# Minibinder variants against RNA polymerase subunit sigma-24

The target was RNA polymerase subunit sigma-24 from Hymenobacteraceae.

Target sequence: MGTPLLTQDQELHALLKTNEALFMETLFKQYYTLLCRTAVRFTKDTESAEDLVQEVFCKIWQNREVLEVTTSYKAYLVRSVTNQALNYIEKQKRLVLAEDTTPFESSLSANTTMELIAGTEMEGRIQQALEALPPQCRLIFEMSRFEELTYKEIADTLQLSPKTVENQMGKALRILREHLLMLFITSSFLAEVELSTKTLTFL

Starting binder: SPITFEEARENFKEALRGYKEAKASGDEELGDRAMDRLSQESFRLFHISEYDPEQTRETILLFKEGLGVVLSQ

Folding the sequences together gives this model.
Amino acid sequence: MGTPLLTQDQELHALLKTNEALFMETLFKQYYTLLCRTAVRFTKDTESAEDLVQEVFCKIWQNREVLEVTTSYKAYLVRSVTNQALNYIEKQKRLVLAEDTTPFESSLSANTTMELIAGTEMEGRIQQALEALPPQCRLIFEMSRFEELTYKEIADTLQLSPKTVENQMGKALRILREHLLMLFITSSFLAEVELSTKTLTFL
Amino acid sequence: SPITFEEARENFKEALRGYKEAKASGDEELGDRAMDRLSQESFRLFHISEYDPEQTRETILLFKEGLGVVLSQ
């Protein structure tokens, strides 16, 4: 007779009760990278993303004695970093409106392969499409399609009804399909440039 | 567990096929739902592929195929 395998959440629940420091270390090692990837979609830079994630873990530690996770730890952490990121976006919108903004230009090397160049252009098109979404629509779309959360997990996390999540997802999809044609056109152009480049290197 | 690039690629191909079938049917509501599915699978596929140059290249070629299908309608 074997001992039933504990789920990842069950193991974390047990650790919280028996060894708070090991709980934090395990939680951090397991989710830090995921949360930074989530945060950077809002901050647009790694340092700010790391700051938001660090704040999330600090708050978990400070409130550890009353911490109650009713969904998964993944959903709880995604909610936590998302709340911090929404506050960050709102603060950044006020700063942008109050200042002259100059686009920050990358200092990346010009020696990139076609795949890297194409990836950068495609990333720009994806970013433009996501920025066309209202903030709540974008959040729900990303939680569902990028973080693989169920509508129930999203609804619980955002304190919305599942019907509201469904409606917001529908709105997000209607806006995103207006950008799909340009995404495909950009891809076709980039694929043709690759073929032309290979042909020209013969000459 | 996140889906793999291979699963995302197959989901995109299935969505593209479904779009072709929906447009062939002439049912506008079915066509709209198929476009919504194609859109979400396109964004998911790029997201999964974006940190791997070879997978990004495959995604771009799949999106080029997608353009051909969308324009043929």

All structures and binding effects were computed, not measured.

## The face of binder helix 2

Step 1 applied Asp36Ser+Phe46Tyr to the starting binder, the initial parent. Asp36 touched target Leu173 and formed a salt bridge with Arg177, while Phe46 lay against target Met122, Glu123 and Ile126. The predicted call was far worse. The binder shifted, Ser36 made only glancing contacts, and Tyr46 met target Leu183. Binder Asp32 also lost its bridge to Arg177, so lost charge pairing probably contributed.

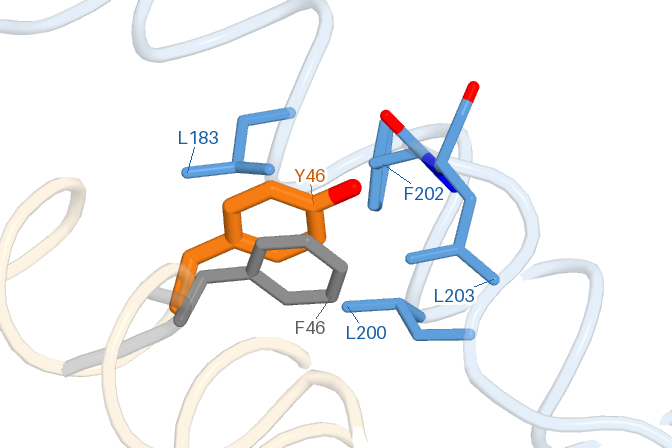
Phe46Tyr (old side chain gray, new orange) is shown with target Leu183, Leu200, Phe202 and Leu203 (blue). Here and below, any dashes link polar atoms that lie close in one sampled model; the discussion ignores those that don't recur across predictions.

Step 2 combined Phe43Val+Phe46Ile, replacing the same Phe46 ring and another that rested among target Ile126, Ala129, Phe141 and Leu176. With these changes, the modelled complex seemed far more loosely bound. Both residues still reached target Ile126, but Val43 lost Ala129 and Leu176. The smaller, branched side chains probably filled this hydrophobic surface poorly.

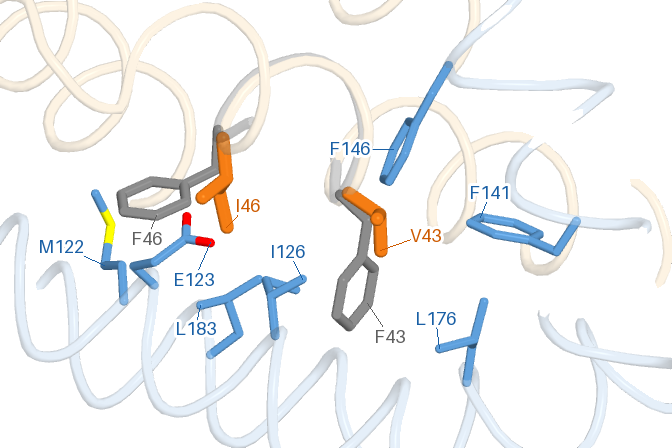
Phe43Val+Phe46Ile is shown with target Met122, Ile126, Phe141, Phe146 and Leu183.

Step 3, Asp36Phe, changed only the aspartate paired with target Arg177. Taken alone, it was predicted to bind far less tightly than the parent. Phe36 met target Phe141 and Arg145, the binder shifted, and both bridges to Arg177 disappeared again. Added hydrophobic contact apparently could not replace the charge.

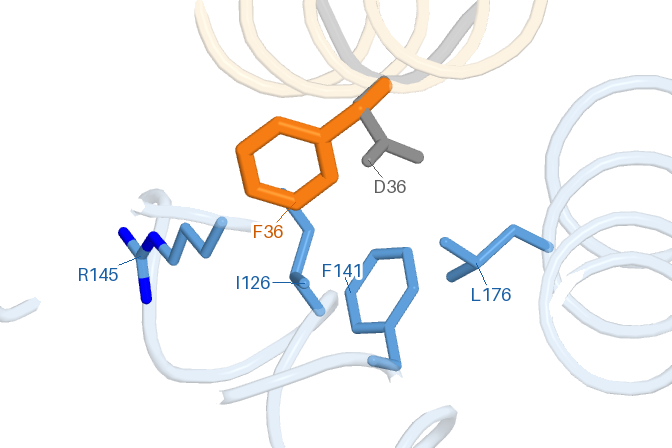
Asp36Phe is shown with target Ile126, Phe141, Arg145 and Leu176.

## The rim and centre of the interface

Step 4, Thr56Leu, altered a helix 3 residue that grazed target Gly119. The predicted call was no appreciable difference, and the parent was kept. Leu56 only brushed target Glu115 and Gly119, and binder Ile60 lost target Ala118. The position seemed too peripheral for leucine to help.

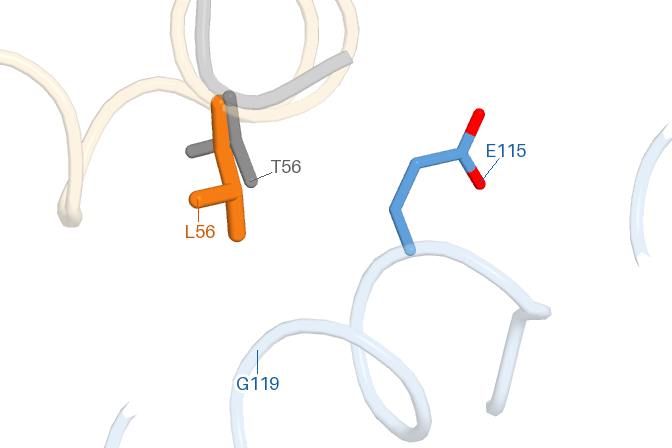
Thr56Leu is shown with target Glu115 and Gly119.

Step 5, His47Met, replaced a helix 2 ring resting on target Phe146. With this change, the modelled complex seemed more loosely bound. Met47 kept that contact and added target Arg41, Ile126, Leu130 and Arg145, while binder Phe43 lost target Phe141. Disturbing Phe43 may have mattered, but the contacts gave no clear explanation.

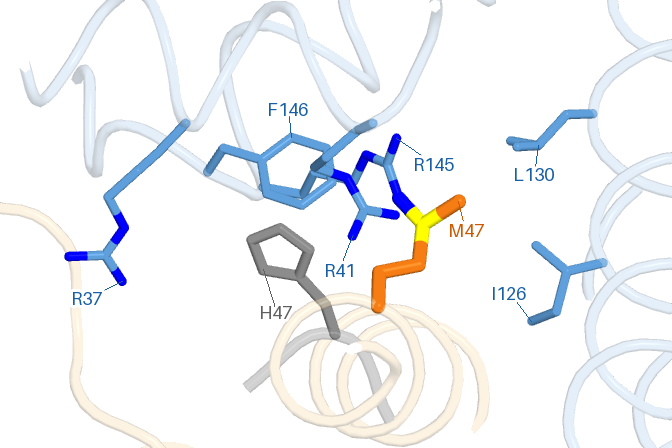
His47Met is shown with target Arg41, Ile126, Leu130, Arg145 and Phe146.

Step 6 was Ser39Lys+Leu67Phe. Ser39 lightly touched target Leu176, Arg177 and Leu180, and Leu67 lay against target Phe184 and Ile185. The variant was expected to bind far less tightly than the parent, and it could not be placed reliably. Lysine near Arg177 may have been repelled, although its effect was not isolated.

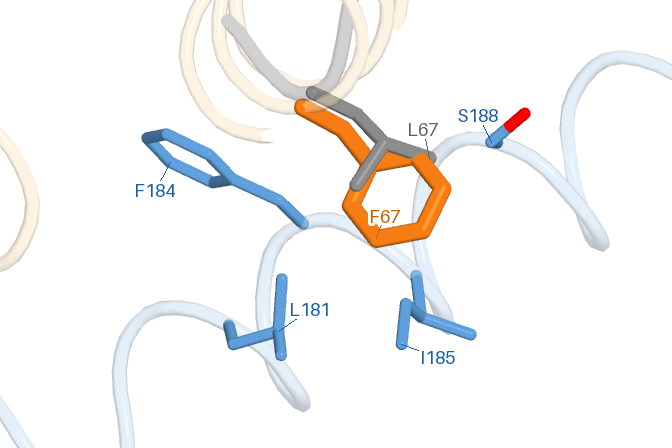
Leu67Phe is shown with target Leu181, Phe184, Ile185 and Ser188.

Step 7, Asp36Met+Ser42Ile, replaced the aspartate bridging to target Arg177 and a serine skimming target Leu180, Leu183 and Phe184. The predicted call was far worse. The binder sat differently, with Met36 against target Phe141, Arg145 and Leu173, and Ile42 against target Phe184. As with serine and phenylalanine at position 36, the missing carboxylate was a likely cause.

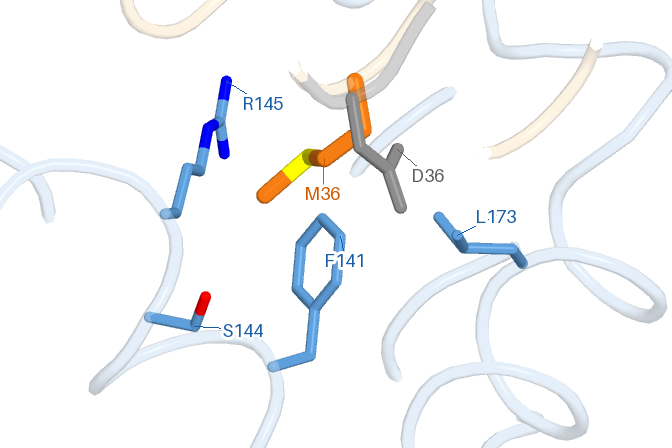
Asp36Met is shown with target Phe141, Ser144, Arg145 and Leu173.

## The aromatic core and its surroundings

Step 8, Phe63Ile, replaced a helix 3 ring nestled among target Met122, Leu183, Phe184 and Ser187. With this change, the computed complex seemed far more loosely bound. No dependable arrangement emerged, but isoleucine presumably could not span the surface that the ring had covered.

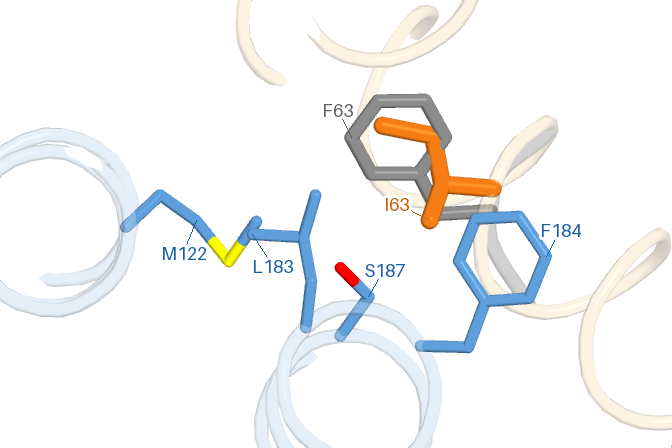
Phe63Ile is shown with target Met122, Leu183, Phe184 and Ser187.

Step 9 was His47Tyr+Gly66Ile. His47 contacted target Phe146, and Gly66 just reached target Phe184. The variant was predicted to bind far less tightly than the parent. Its placement was uncertain, and either larger side chain might have crowded the interface.

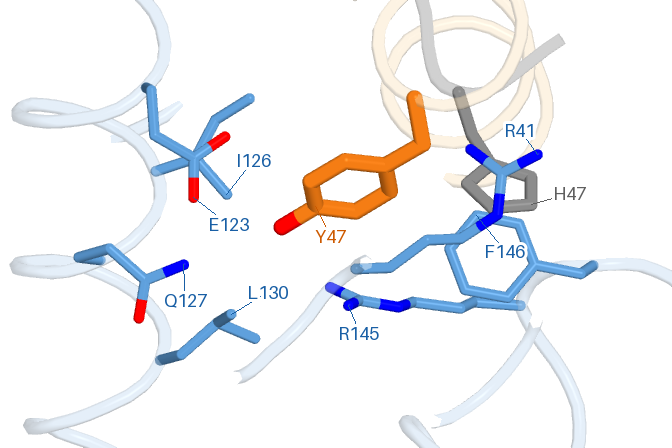
His47Tyr is shown with target Arg41, Ile126, Leu130 and Phe146.

Step 10, Gln40Lys+Gly66Ala, altered a glutamine lying against target Arg145 and Leu173, along with the same glycine. The predicted call was far worse. Lys40 kept only target Arg145, and Ala66 met target Phe184, which binder Phe12 no longer reached. Repulsion between lysine and arginine, or rearranged packing around Phe184, could have been responsible.

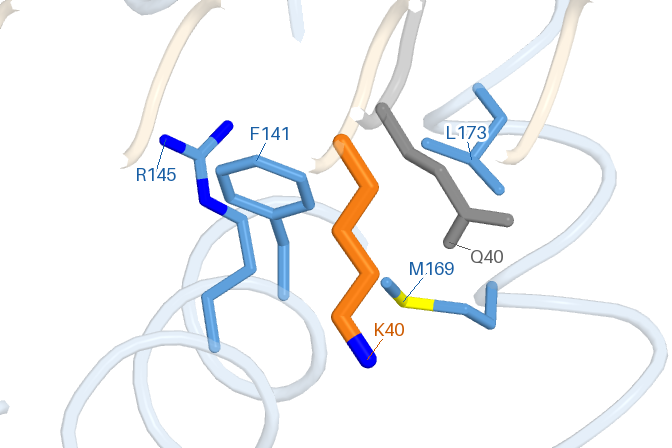
Gln40Lys is shown with target Phe141, Arg145, Met169 and Leu173.

Step 11 was Asp32Leu+Met35Tyr. Both original residues leaned on target Arg177, with Asp32 adding a salt bridge and a backbone hydrogen bond. With these changes, the modelled complex seemed far more loosely bound. Its geometry was unreliable, leaving both the lost charge and the bulky tyrosine as plausible causes.

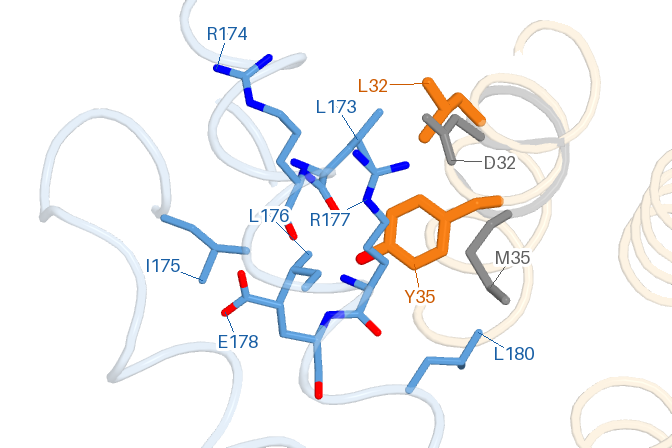
Asp32Leu+Met35Tyr is shown with target Leu173, Leu176, Arg177 and Leu180.

Step 12, Phe43Met+Pro53Ile, replaced the ring beside target Ile126 and Phe141, and a proline grazing target Glu115 and Leu116. The variant was expected to bind far less tightly than the parent, and its position remained unresolved. Flexible methionine may have substituted poorly for the ring, or losing proline may have altered the start of helix 3.

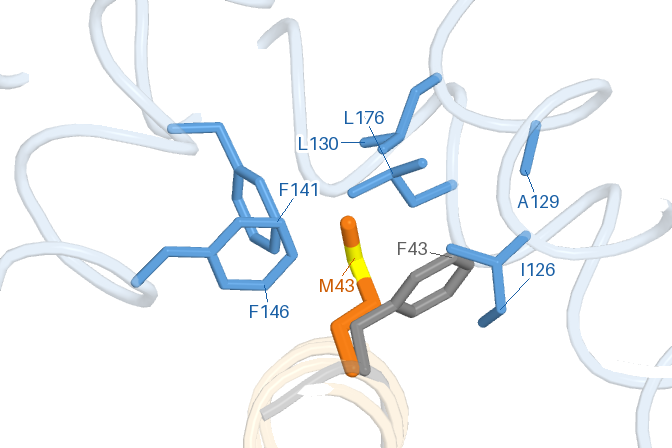
Phe43Met is shown with target Ile126, Ala129, Phe141 and Leu176.

Step 13, Ser42Tyr+Phe43Val, changed that ring again, together with the serine near target Leu180, Leu183 and Phe184. The predicted call was far worse. No trustworthy placement was obtained. An adjacent tyrosine apparently did not compensate for losing Phe43, and may itself have been too large.

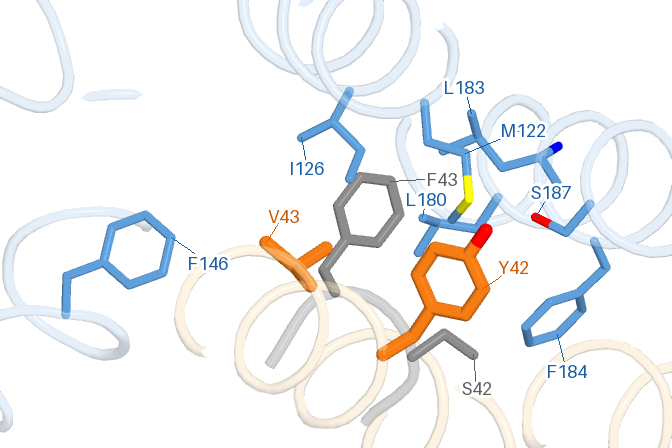
Ser42Tyr+Phe43Val is shown with target Ile126, Phe146, Leu180, Leu183 and Phe184.

## Polar sites on helix 2 and the end of helix 3

Step 14 was Ser39Ile+Glu50Ile. Ser39 made slight contact with target Leu176, Arg177 and Leu180, and Glu50 sat near the like-charged target Glu123. With these changes, the modelled complex seemed more tightly bound, and this variant became the parent. Ile39 fitted against target Leu173, Leu176, Arg177 and Leu180, and Ile50 against target Glu123. Binder Glu41 also gained a salt bridge to target Arg145. Filling a leucine-rich patch and removing a repulsion could each have helped, but neither was tested separately.

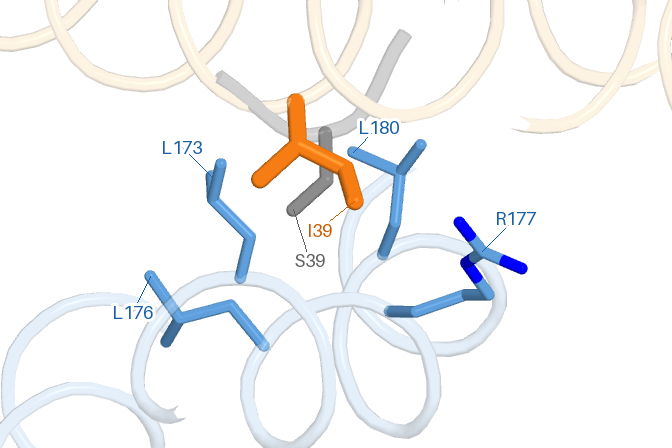
Ser39Ile is shown with target Leu173, Leu176, Arg177 and Leu180.

Step 15, Leu67Phe, enlarged the residue resting on target Phe184 and Ile185. Taken alone, it was predicted to bind less tightly than the parent and was dropped. Phe67 kept both contacts and added target Leu181, so contacts did not explain the result. The rigid ring perhaps fitted less comfortably.

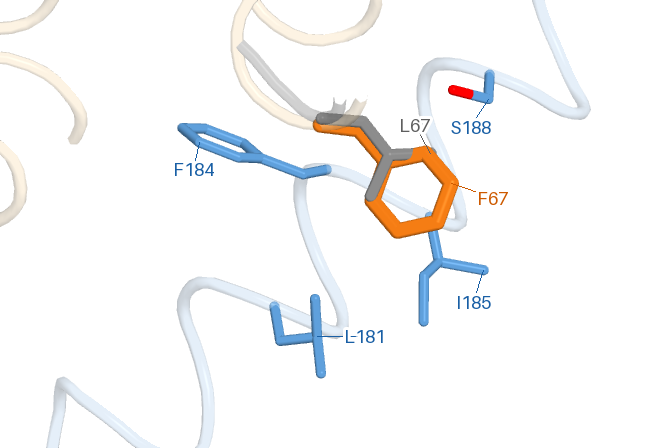
Leu67Phe is shown with target Leu181, Phe184, Ile185 and Ser188.

Step 16, Arg44Gln, replaced a positively charged residue close to target Arg145. The predicted call was better, and the change was kept. Gln44 hydrogen-bonded to both the backbone and side chain of Arg145, probably turning a repulsion into a favorable pairing. Elsewhere, binder Pro2 met target Leu34, and binder Ile3 and His47 engaged target Arg37.

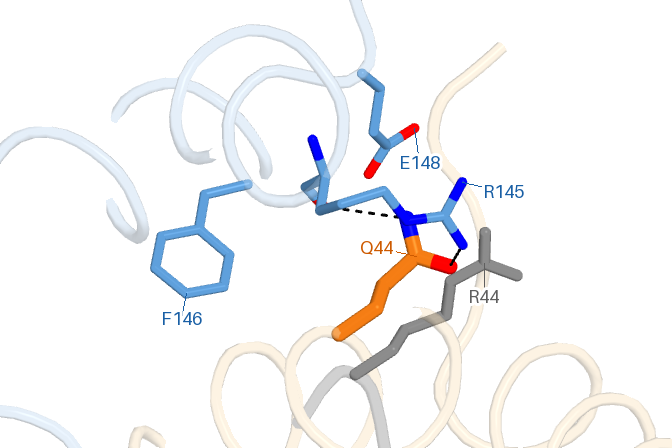
Arg44Gln is shown with target Arg145, Phe146 and Glu148.

## The whole interface

The best design carried Ser39Ile+Arg44Gln+Glu50Ile. It was predicted to bind far better than the starting binder, with a confidently modelled interface.

Final binder: SPITFEEARENFKEALRGYKEAKASGDEELGDRAMDRLIQESFQLFHISIYDPEQTRETILLFKEGLGVVLSQ

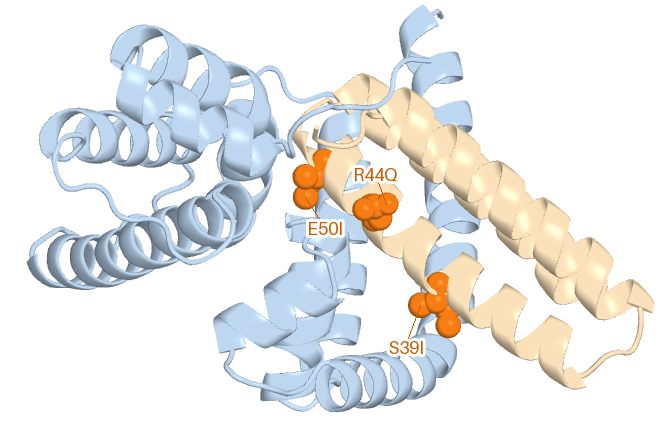
The final complex is shown with the target pale blue, the binder pale orange and the changed side chains as orange spheres.

The predictions favored a hydrophobic core on binder helices 2 and 3: Phe43 against target Ile126 and Phe141, Phe46 against target Met122, and Phe63 and Leu67 around target Phe184. Single changes supported phenylalanine at 63, leucine at 67 and histidine at 47, whereas the evidence for Phe43 and Phe46 came from combined changes. Isoleucines at 39 and 50 were favored as a pair.

Around this core, the predictions favored aspartate at 36, and probably 32, facing target Arg177, and neutral, hydrogen-bonding glutamine at 44 beside target Arg145. They disfavored variants that lost those acids, replaced the core rings or put lysine near either arginine. Variants enlarging binder Ser42 or Gly66 also fared poorly, though always alongside another change. Extra contacts alone, as with Met47 and Phe67, did not ensure tighter predicted binding.